The target was the Gnk2-homologous domain of cysteine-rich repeat secretory protein 55 from the plant *Arabidopsis thaliana*. The binder was a minibinder of 69 residues.

Target sequence: TGAGLIYFNVANVTEIDPKKFDNELGALFDKIRSEAVLPKNKGLGKGKTKLTPFVTLNGLVQCTRDLSELDCAQCFATAVGSFMTTCHNKKGCRVLYSSCYVRYEFYPF

Starting binder sequence: DVDAVIEEKIEAAAAAMSEPLRQALYPYLQKMKQQSSPPRKEEQLEVLERFLKDVKQNPPSNEEVVTLN

The site centered on target strands. Leu5, Tyr7, Leu96 and Tyr101 offered greasy and aromatic surface, while Arg94, Arg103 and Glu105 added charge. Around them lay polar loops with Thr64, Arg65, Asp66, Ser98 and Ser99. The starting binder laid helices 2 and 3 across this surface, and its C-terminal strand paired with the target strand running from Gly4 to Asn9.

Structures and outcomes alike were computed, not measured: each effect was judged from how a structure prediction model scored the interface. Each design mutated the current lead, which was replaced only when a design outranked it. The headings name the mutations, so pause there and guess.

## Design 1: p.Leu21Trp and p.Arg40His

With p.Leu21Trp in helix 2 and p.Arg40His in helix 3, the design was expected to be a weaker binder, so the starting binder stayed the current lead. Leu21 had packed against target Leu5 and Tyr7; Trp21 kept only Tyr7. His40 gained a hydrogen bond to target Asp66, where Arg40 had made only marginal contacts. Binder Gln35 also lost its contacts with target Gly2 and Ala3. Perhaps the bulkier Trp fitted less well beside Leu5.

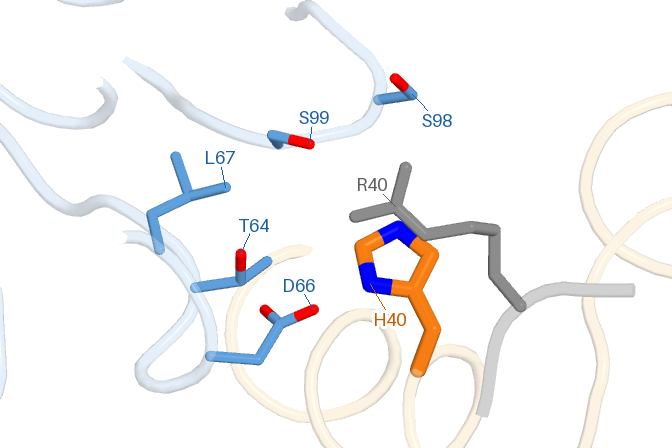
The mutation p.Arg40His, with the old side chain in gray, the new one in orange and target residues Thr64, Asp66, Leu67, Ser98 and Ser99 in blue. Each close-up shows one of several predicted models, with close polar atoms joined by dashes; the text goes by what most predictions agree on, which may be fewer bonds.

## Design 2: p.Leu21Val and p.Arg50Thr

Joining p.Leu21Val in helix 2 to p.Arg50Thr in helix 3 was predicted to be badly damaging, and the current lead was kept. Val21, like Trp21, touched target Tyr7 but not Leu5. Thr50 kept the hydrogen bond to target Gln62 and the packing on Leu60 and Tyr101, but no longer packed on Gln62. Both new side chains were smaller, which probably left less buried surface.

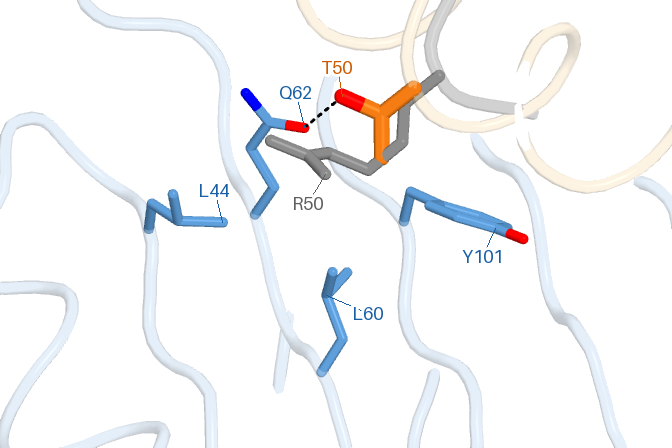
The mutation p.Arg50Thr near target residues Leu44, Leu60, Gln62 and Tyr101.

## Design 3: p.Gln35Ser and p.Val65Tyr

The pair p.Gln35Ser, at the end of helix 2, and p.Val65Tyr, in the binder's strand, came out behind in the prediction, leaving the current lead in place. Gln35 had packed on target Gly2 and Ala3 and hydrogen-bonded to the backbone of Ala3; Ser35 held no steady contact. Tyr65 kept target Tyr7 but lost Leu5. The shorter Ser plausibly could not reach what Gln had reached.

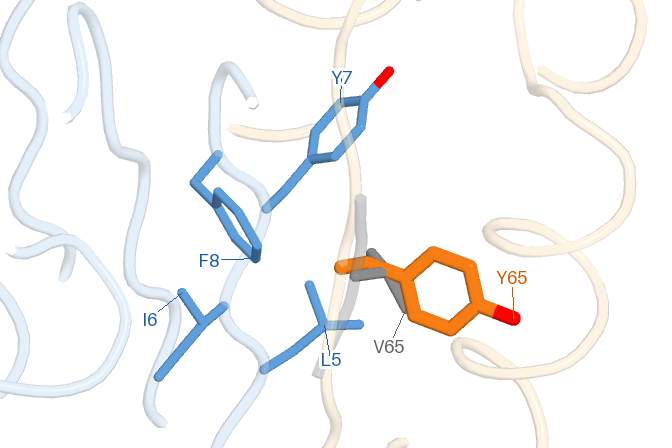
The mutation p.Val65Tyr beside target residues Leu5, Ile6, Tyr7 and Phe8.

## Design 4: p.Ala24Leu and p.Leu48Gln

Predicted binding was much weaker with p.Ala24Leu in helix 2 and p.Leu48Gln in helix 3, and the current lead did not change. Neither position had done much: Ala24 grazed target Leu5, and Leu48 grazed Leu96. Leu24 made no steady contact, and Gln48 only brushed Leu96, Tyr97 and Ser98. Nearby, binder Tyr28 lost its packing on target Leu96. These small shifts do not explain so large a drop.

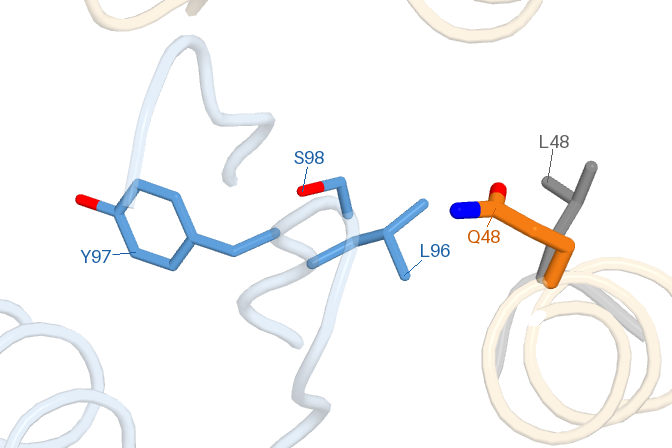
The mutation p.Leu48Gln with target residues Leu96, Tyr97 and Ser98.

## Design 5: p.Leu48Lys and p.Glu63Arg

Together, p.Leu48Lys in helix 3 and p.Glu63Arg in the binder's strand were predicted to impair binding severely, so the current lead stood. Glu63 had packed on target Tyr7, Phe8 and Asn9 and formed a salt bridge with Arg94, despite lying near the like-charged Glu105. The model could not place either new side chain reliably. One likely cost was charge: Arg63 would have replaced an attraction to target Arg94 with a repulsion.

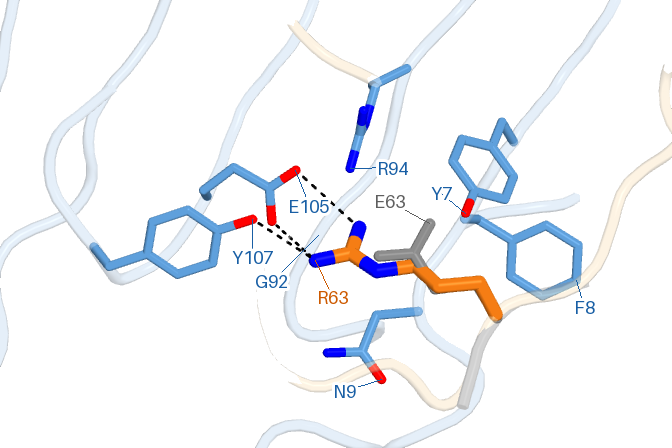
The mutation p.Glu63Arg and target residues Tyr7, Phe8, Asn9, Gly92, Arg94, Glu105 and Tyr107.

## Design 6: p.Val47Met and p.Arg50Ile

Two helix 3 mutations, p.Val47Met and p.Arg50Ile, were expected to make a weaker binder, and the current lead carried on. Val47 had sat among target Gln62, Cys63, Thr64, Leu96, Ser99, Cys100 and Tyr101; Met47 gave up Gln62 and Cys63. Ile50 still packed on Gln62 and Tyr101 but lost Leu60 and the hydrogen bond to Gln62. That bond was out of reach for a nonpolar side chain, which may have contributed.

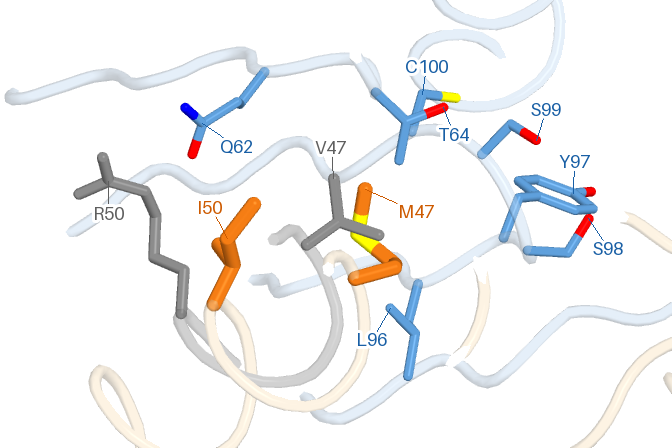
The mutations p.Val47Met and p.Arg50Ile, with target residues Gln62, Thr64, Leu96, Tyr97, Ser98, Ser99 and Cys100.

## Design 7: p.Glu46Ala and p.Val47Glu

Neighbors in helix 3 changed here, p.Glu46Ala and p.Val47Glu, and the design came out behind in the prediction; the current lead remained. Ala46 lost the salt bridge with target Arg65. Glu47 gained hydrogen bonds to the backbone of target Cys100 and Tyr101, but no longer packed on Gln62, Cys63 or Ser99. Placing a charge in a largely packed spot was a plausible penalty, though the lost salt bridge may have mattered as much.

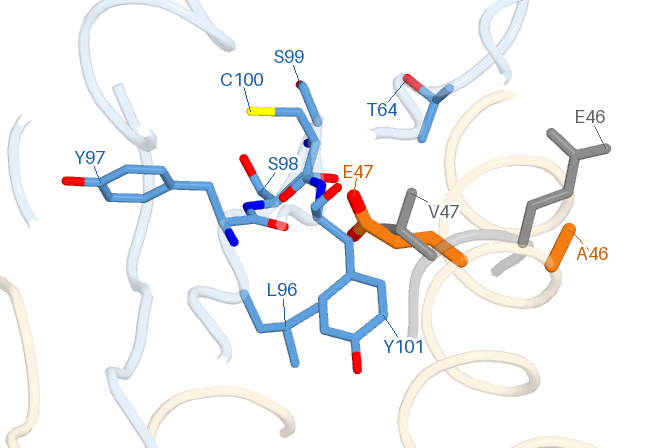
The mutations p.Val47Glu and p.Glu46Ala near target residues Thr64, Leu96, Tyr97, Ser98, Ser99, Cys100 and Tyr101.

## Design 8: p.Val47Leu and p.Asn58Pro

Changing helix 3 with p.Val47Leu and the following loop with p.Asn58Pro was predicted to be tolerated, with essentially no change in binding, so the current lead was not replaced. Leu47 kept target Gln62, Thr64, Ser99, Cys100 and Tyr101. Pro58 lost everything Asn58 had held: a backbone hydrogen bond to Arg94, a hydrogen bond to Arg103 and packing on Tyr107. A gain from Leu47 may have offset that loss, but the pair cannot show it.

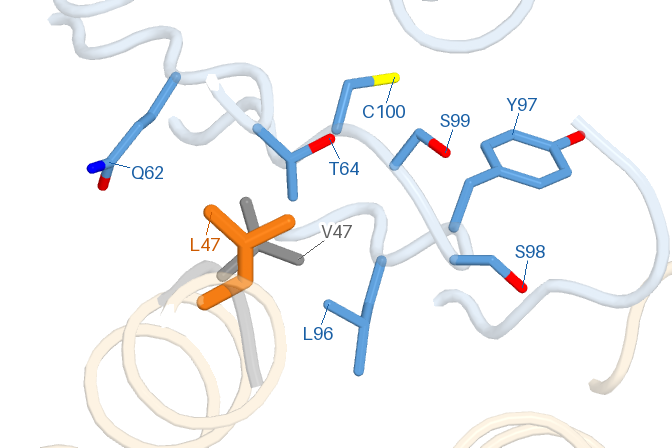
The mutation p.Val47Leu among target residues Gln62, Thr64, Leu96, Tyr97, Ser98, Ser99 and Cys100.

## Design 9: p.Arg50Phe and p.Phe51Ile

For p.Arg50Phe beside p.Phe51Ile, both in helix 3, predicted binding was far weaker, and the current lead held. Phe51 had packed on target Leu5, Tyr7, Leu96 and Tyr101, joining the two halves of the greasy surface. Neither new side chain could be placed with confidence. Ile is smaller than Phe and not aromatic, so it probably filled this region less well.

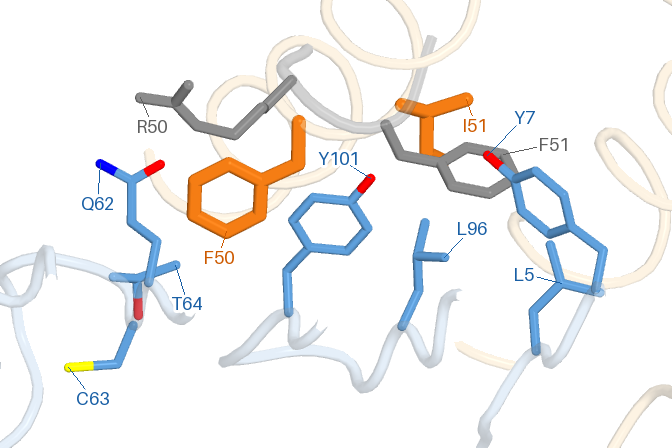
The mutations p.Arg50Phe and p.Phe51Ile with target residues Leu5, Tyr7, Gln62, Cys63, Thr64, Leu96 and Tyr101.

## Design 10: p.Gln44Tyr and p.Glu64Phe

Adding p.Gln44Tyr in helix 3 and p.Glu64Phe in the binder's strand was predicted to impair binding, and the current lead was retained. Tyr44 packed on target Ser98, a firmer contact than Gln44 had made. Phe64 preserved the backbone-to-backbone hydrogen bond with target Phe8 but lost packing on Val10. Binder Glu46 also stopped packing on target Arg65. The contacts do not single out a cause.

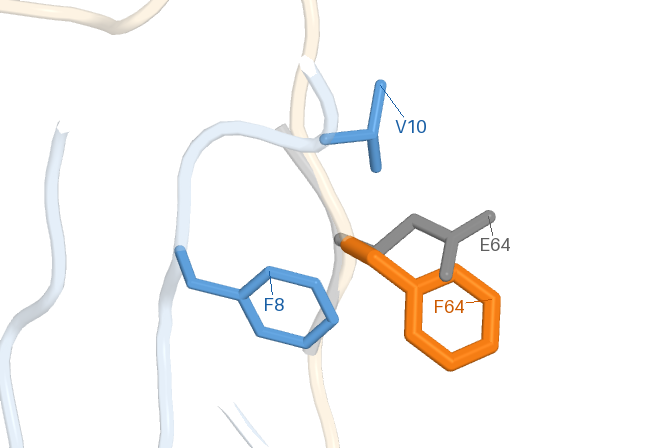
The mutation p.Glu64Phe beside target residues Phe8 and Val10.

## Design 11: p.Phe51Ala and p.Glu64Trp

With p.Phe51Ala in helix 3 and p.Glu64Trp in the strand, the design was expected to be a much weaker binder, so the current lead was unchanged. Ala51 reached target Leu96 and Tyr101 but not Leu5 or Tyr7. Trp64 packed on Phe8 but lost both Val10 and the backbone-to-backbone hydrogen bond. Cutting Phe down to Ala probably removed much greasy contact, although the strand change may share the blame.

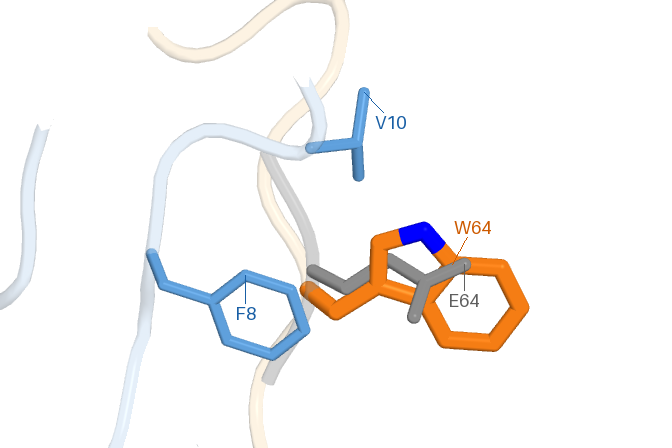
The mutation p.Glu64Trp with target residues Phe8 and Val10.

## Design 12: p.Glu43Phe and p.Arg50Phe

Two aromatic side chains entered helix 3 through p.Glu43Phe and p.Arg50Phe; the prediction was strongly damaging, and the current lead survived. Phe43 packed on target Thr64, Arg65 and Asp66, where Glu43 had made only slight contact. Phe50 kept Leu60 and Tyr101 but lost Gln62, including its hydrogen bond. Phe43 probably suited its polar, charged surroundings poorly, despite the added contact.

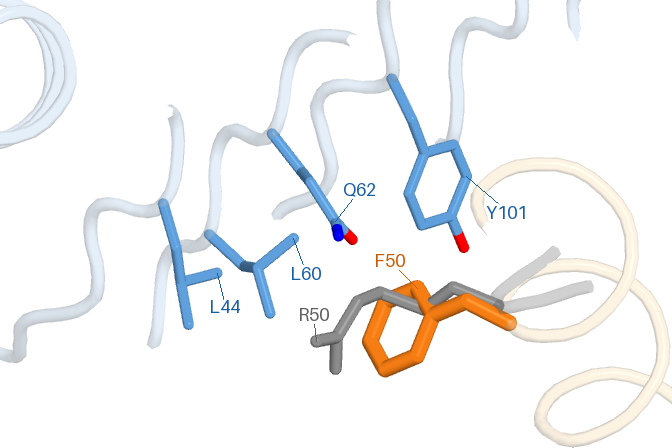
The mutation p.Arg50Phe near target residues Leu44, Leu60, Gln62 and Tyr101.

## Design 13: p.Arg50Lys and p.Pro60Trp

The combination of p.Arg50Lys in helix 3 and p.Pro60Trp in the loop before the strand was predicted to be advantageous, and it became the current lead. Lys50 kept only target Tyr101, close to the like-charged Arg103. Pro60 had packed on Tyr7 alone; Trp60 packed on Tyr7, Phe8, Asn9, Gly92, Arg94 and Glu105, with a hydrogen bond to Glu105. The large aromatic ring probably supplied the gain, since Lys50 lost contacts.

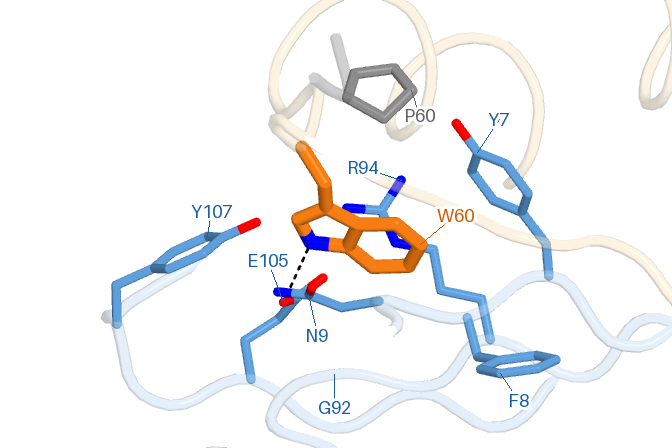
The mutation p.Pro60Trp and target residues Tyr7, Phe8, Asn9, Gly92, Arg94, Glu105 and Tyr107.

## Design 14: p.Phe51Ile and p.Asp54Ser

On the new background, p.Phe51Ile and p.Asp54Ser in helix 3 made predicted binding far weaker, and the current lead stayed. Ile51 packed only on target Leu96. Asp54 had formed a salt bridge with Arg103 and a hydrogen bond to Tyr101; Ser54 lost both, though its backbone hydrogen bond to Arg94 survived. Losing a negative charge opposite Arg103 was a likely cost, alongside the smaller side chain at 51.

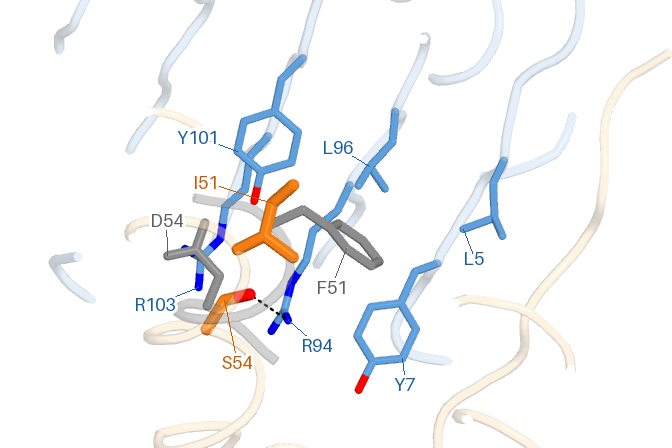
The mutations p.Asp54Ser and p.Phe51Ile with target residues Leu5, Tyr7, Arg94, Leu96, Tyr101 and Arg103.

## Design 15: p.Arg40Asn and p.Glu63Leu

Here p.Arg40Asn in helix 3 met p.Glu63Leu in the strand, and the design came out far behind in the prediction; the current lead was kept. Arg40 had formed a salt bridge with target Asp66, which uncharged Asn40 replaced with a hydrogen bond. Leu63 packed on Tyr7, Phe8 and Asn9, more than Glu63 now did, but binder Trp60 lost its packing on Tyr7 and Phe8. Leu63 may have displaced that more useful aromatic contact.

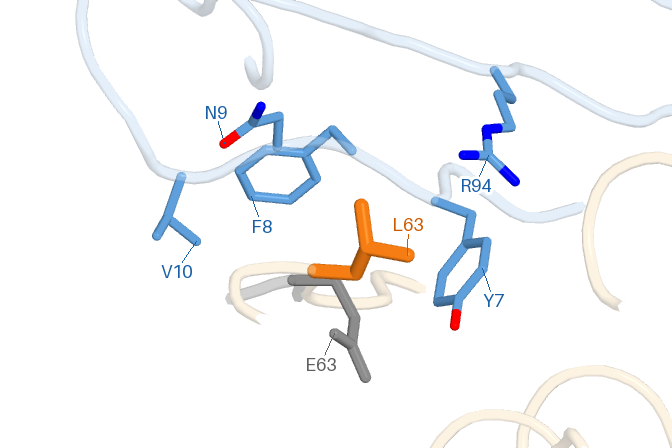
The mutation p.Glu63Leu near target residues Tyr7, Phe8, Asn9, Val10 and Arg94.

## Design 16: p.Phe51Val and p.Leu68Met

Predicted binding was much weaker after p.Phe51Val in helix 3 and p.Leu68Met near the end of the strand, so the current lead remained. Val51 lost target Leu5 and Tyr7 while keeping Leu96 and Tyr101. Met68 kept the backbone-to-backbone hydrogen bond with Gly4 but no longer packed on Leu5. The smaller side chain at 51 again offered a plausible reason.

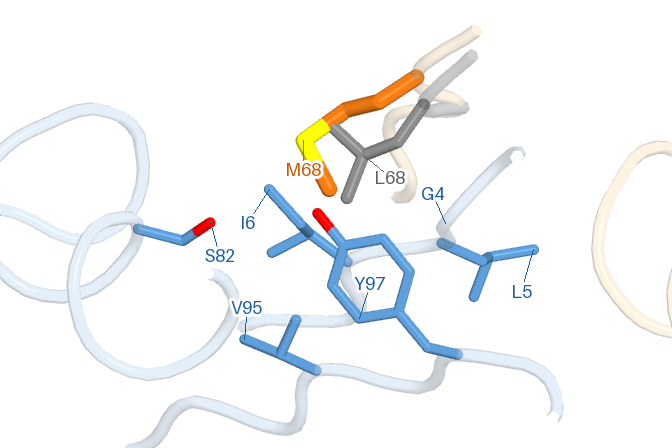
The mutation p.Leu68Met with target residues Gly4, Leu5, Ile6, Ser82, Val95 and Tyr97.

## Design 17: p.Glu43Ala and p.Val47Leu

In helix 3, p.Glu43Ala together with p.Val47Leu was predicted to improve binding, and this design became the current lead. Ala43 gave up a salt bridge with target Arg65 but also removed a negative charge close to Asp66. In this background Val47 had made only light contacts; Leu47 packed on Gln62, Thr64, Ser99, Cys100 and Tyr101. The longer greasy side chain probably helped, though the share due to Ala43 is unknown.

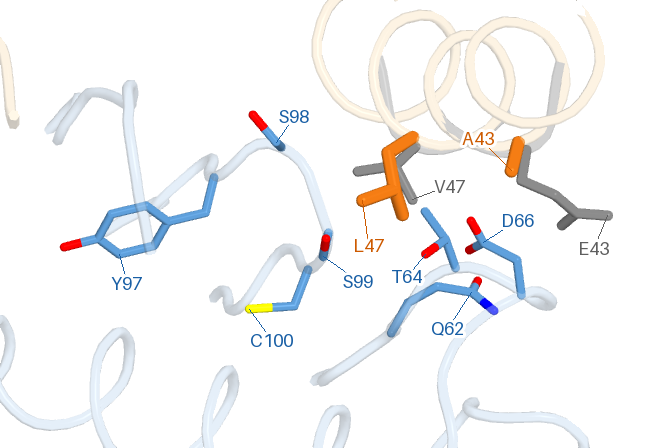
The mutations p.Val47Leu and p.Glu43Ala among target residues Gln62, Thr64, Asp66, Tyr97, Ser98, Ser99 and Cys100.

## Design 18: p.Leu21Met and p.Pro27Ala

Both mutations fell in helix 2, p.Leu21Met and p.Pro27Ala, and the design was expected to be a weaker binder than the current lead, which was kept. Met21 packed on target Tyr7 but lost Leu5. Pro27 had only grazed Ala3, and Ala27 made no steady contact. The lost Leu5 packing may have contributed.

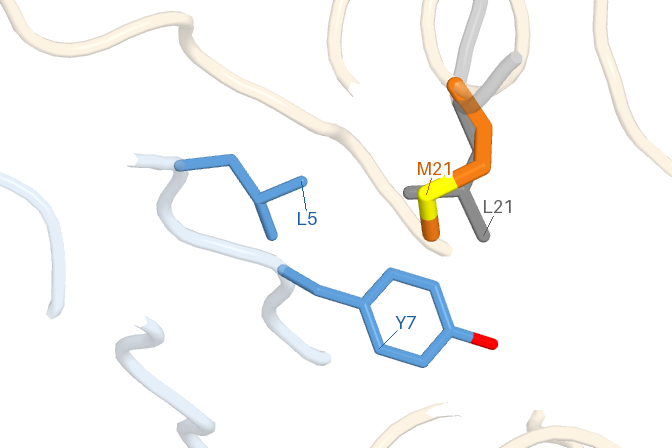
The mutation p.Leu21Met beside target residues Leu5 and Tyr7.

## What this target wants

The best design overall was the one from Design 17, carrying p.Glu43Ala, p.Val47Leu, p.Arg50Lys and p.Pro60Trp. It was predicted to bind far more strongly than the starting binder.

Final binder sequence: DVDAVIEEKIEAAAAAMSEPLRQALYPYLQKMKQQSSPPRKEAQLELLEKFLKDVKQNPWSNEEVVTLN

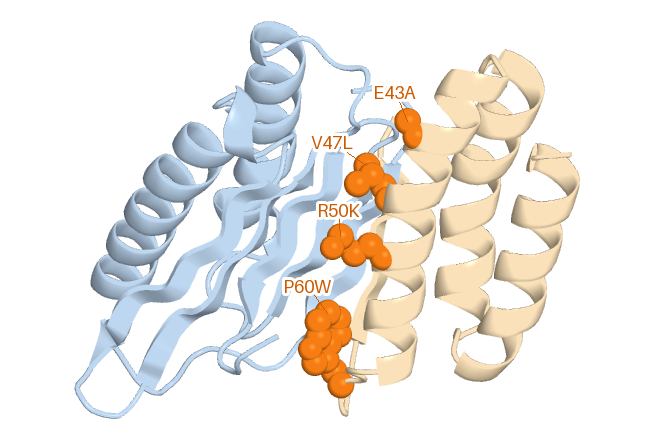
The whole final complex, with the target in pale blue, the binder in pale orange and the side chains that differ from the start as orange spheres.

The predictions favor a large aromatic side chain at binder position 51, facing target Leu5, Tyr7, Leu96 and Tyr101. Ile, Ala and Val there all came with large predicted losses, though never alone. Leu21 also looks worth keeping: Trp, Val and Met each lost target Leu5 and fell behind, again with partners.

At position 60, Trp is favored for its broad contact with the target from Tyr7 to Glu105. At 47, the predictions favor Leu; it appeared in one neutral pair and one improved pair, while Met and Glu appeared in weaker ones.

Charge should match the target. Asp54 faces Arg103, Glu46 faces Arg65 and Arg40 faces Asp66, and designs that removed these charges were predicted to be weaker, with the cause shared between mutations. Position 43 is an exception, since Ala was accepted there despite a lost salt bridge. Position 50 remains unsettled: Lys came only with Trp60, while Thr, Ile and Phe sat in weaker designs.

In the strand, the predictions favor keeping the backbone pairing with target Gly4, Ile6 and Phe8, and keeping Glu at 63 and 64. What to avoid, on this evidence, is shrinking residue 51, putting Arg or Leu at 63, or adding bulky aromatics at 64.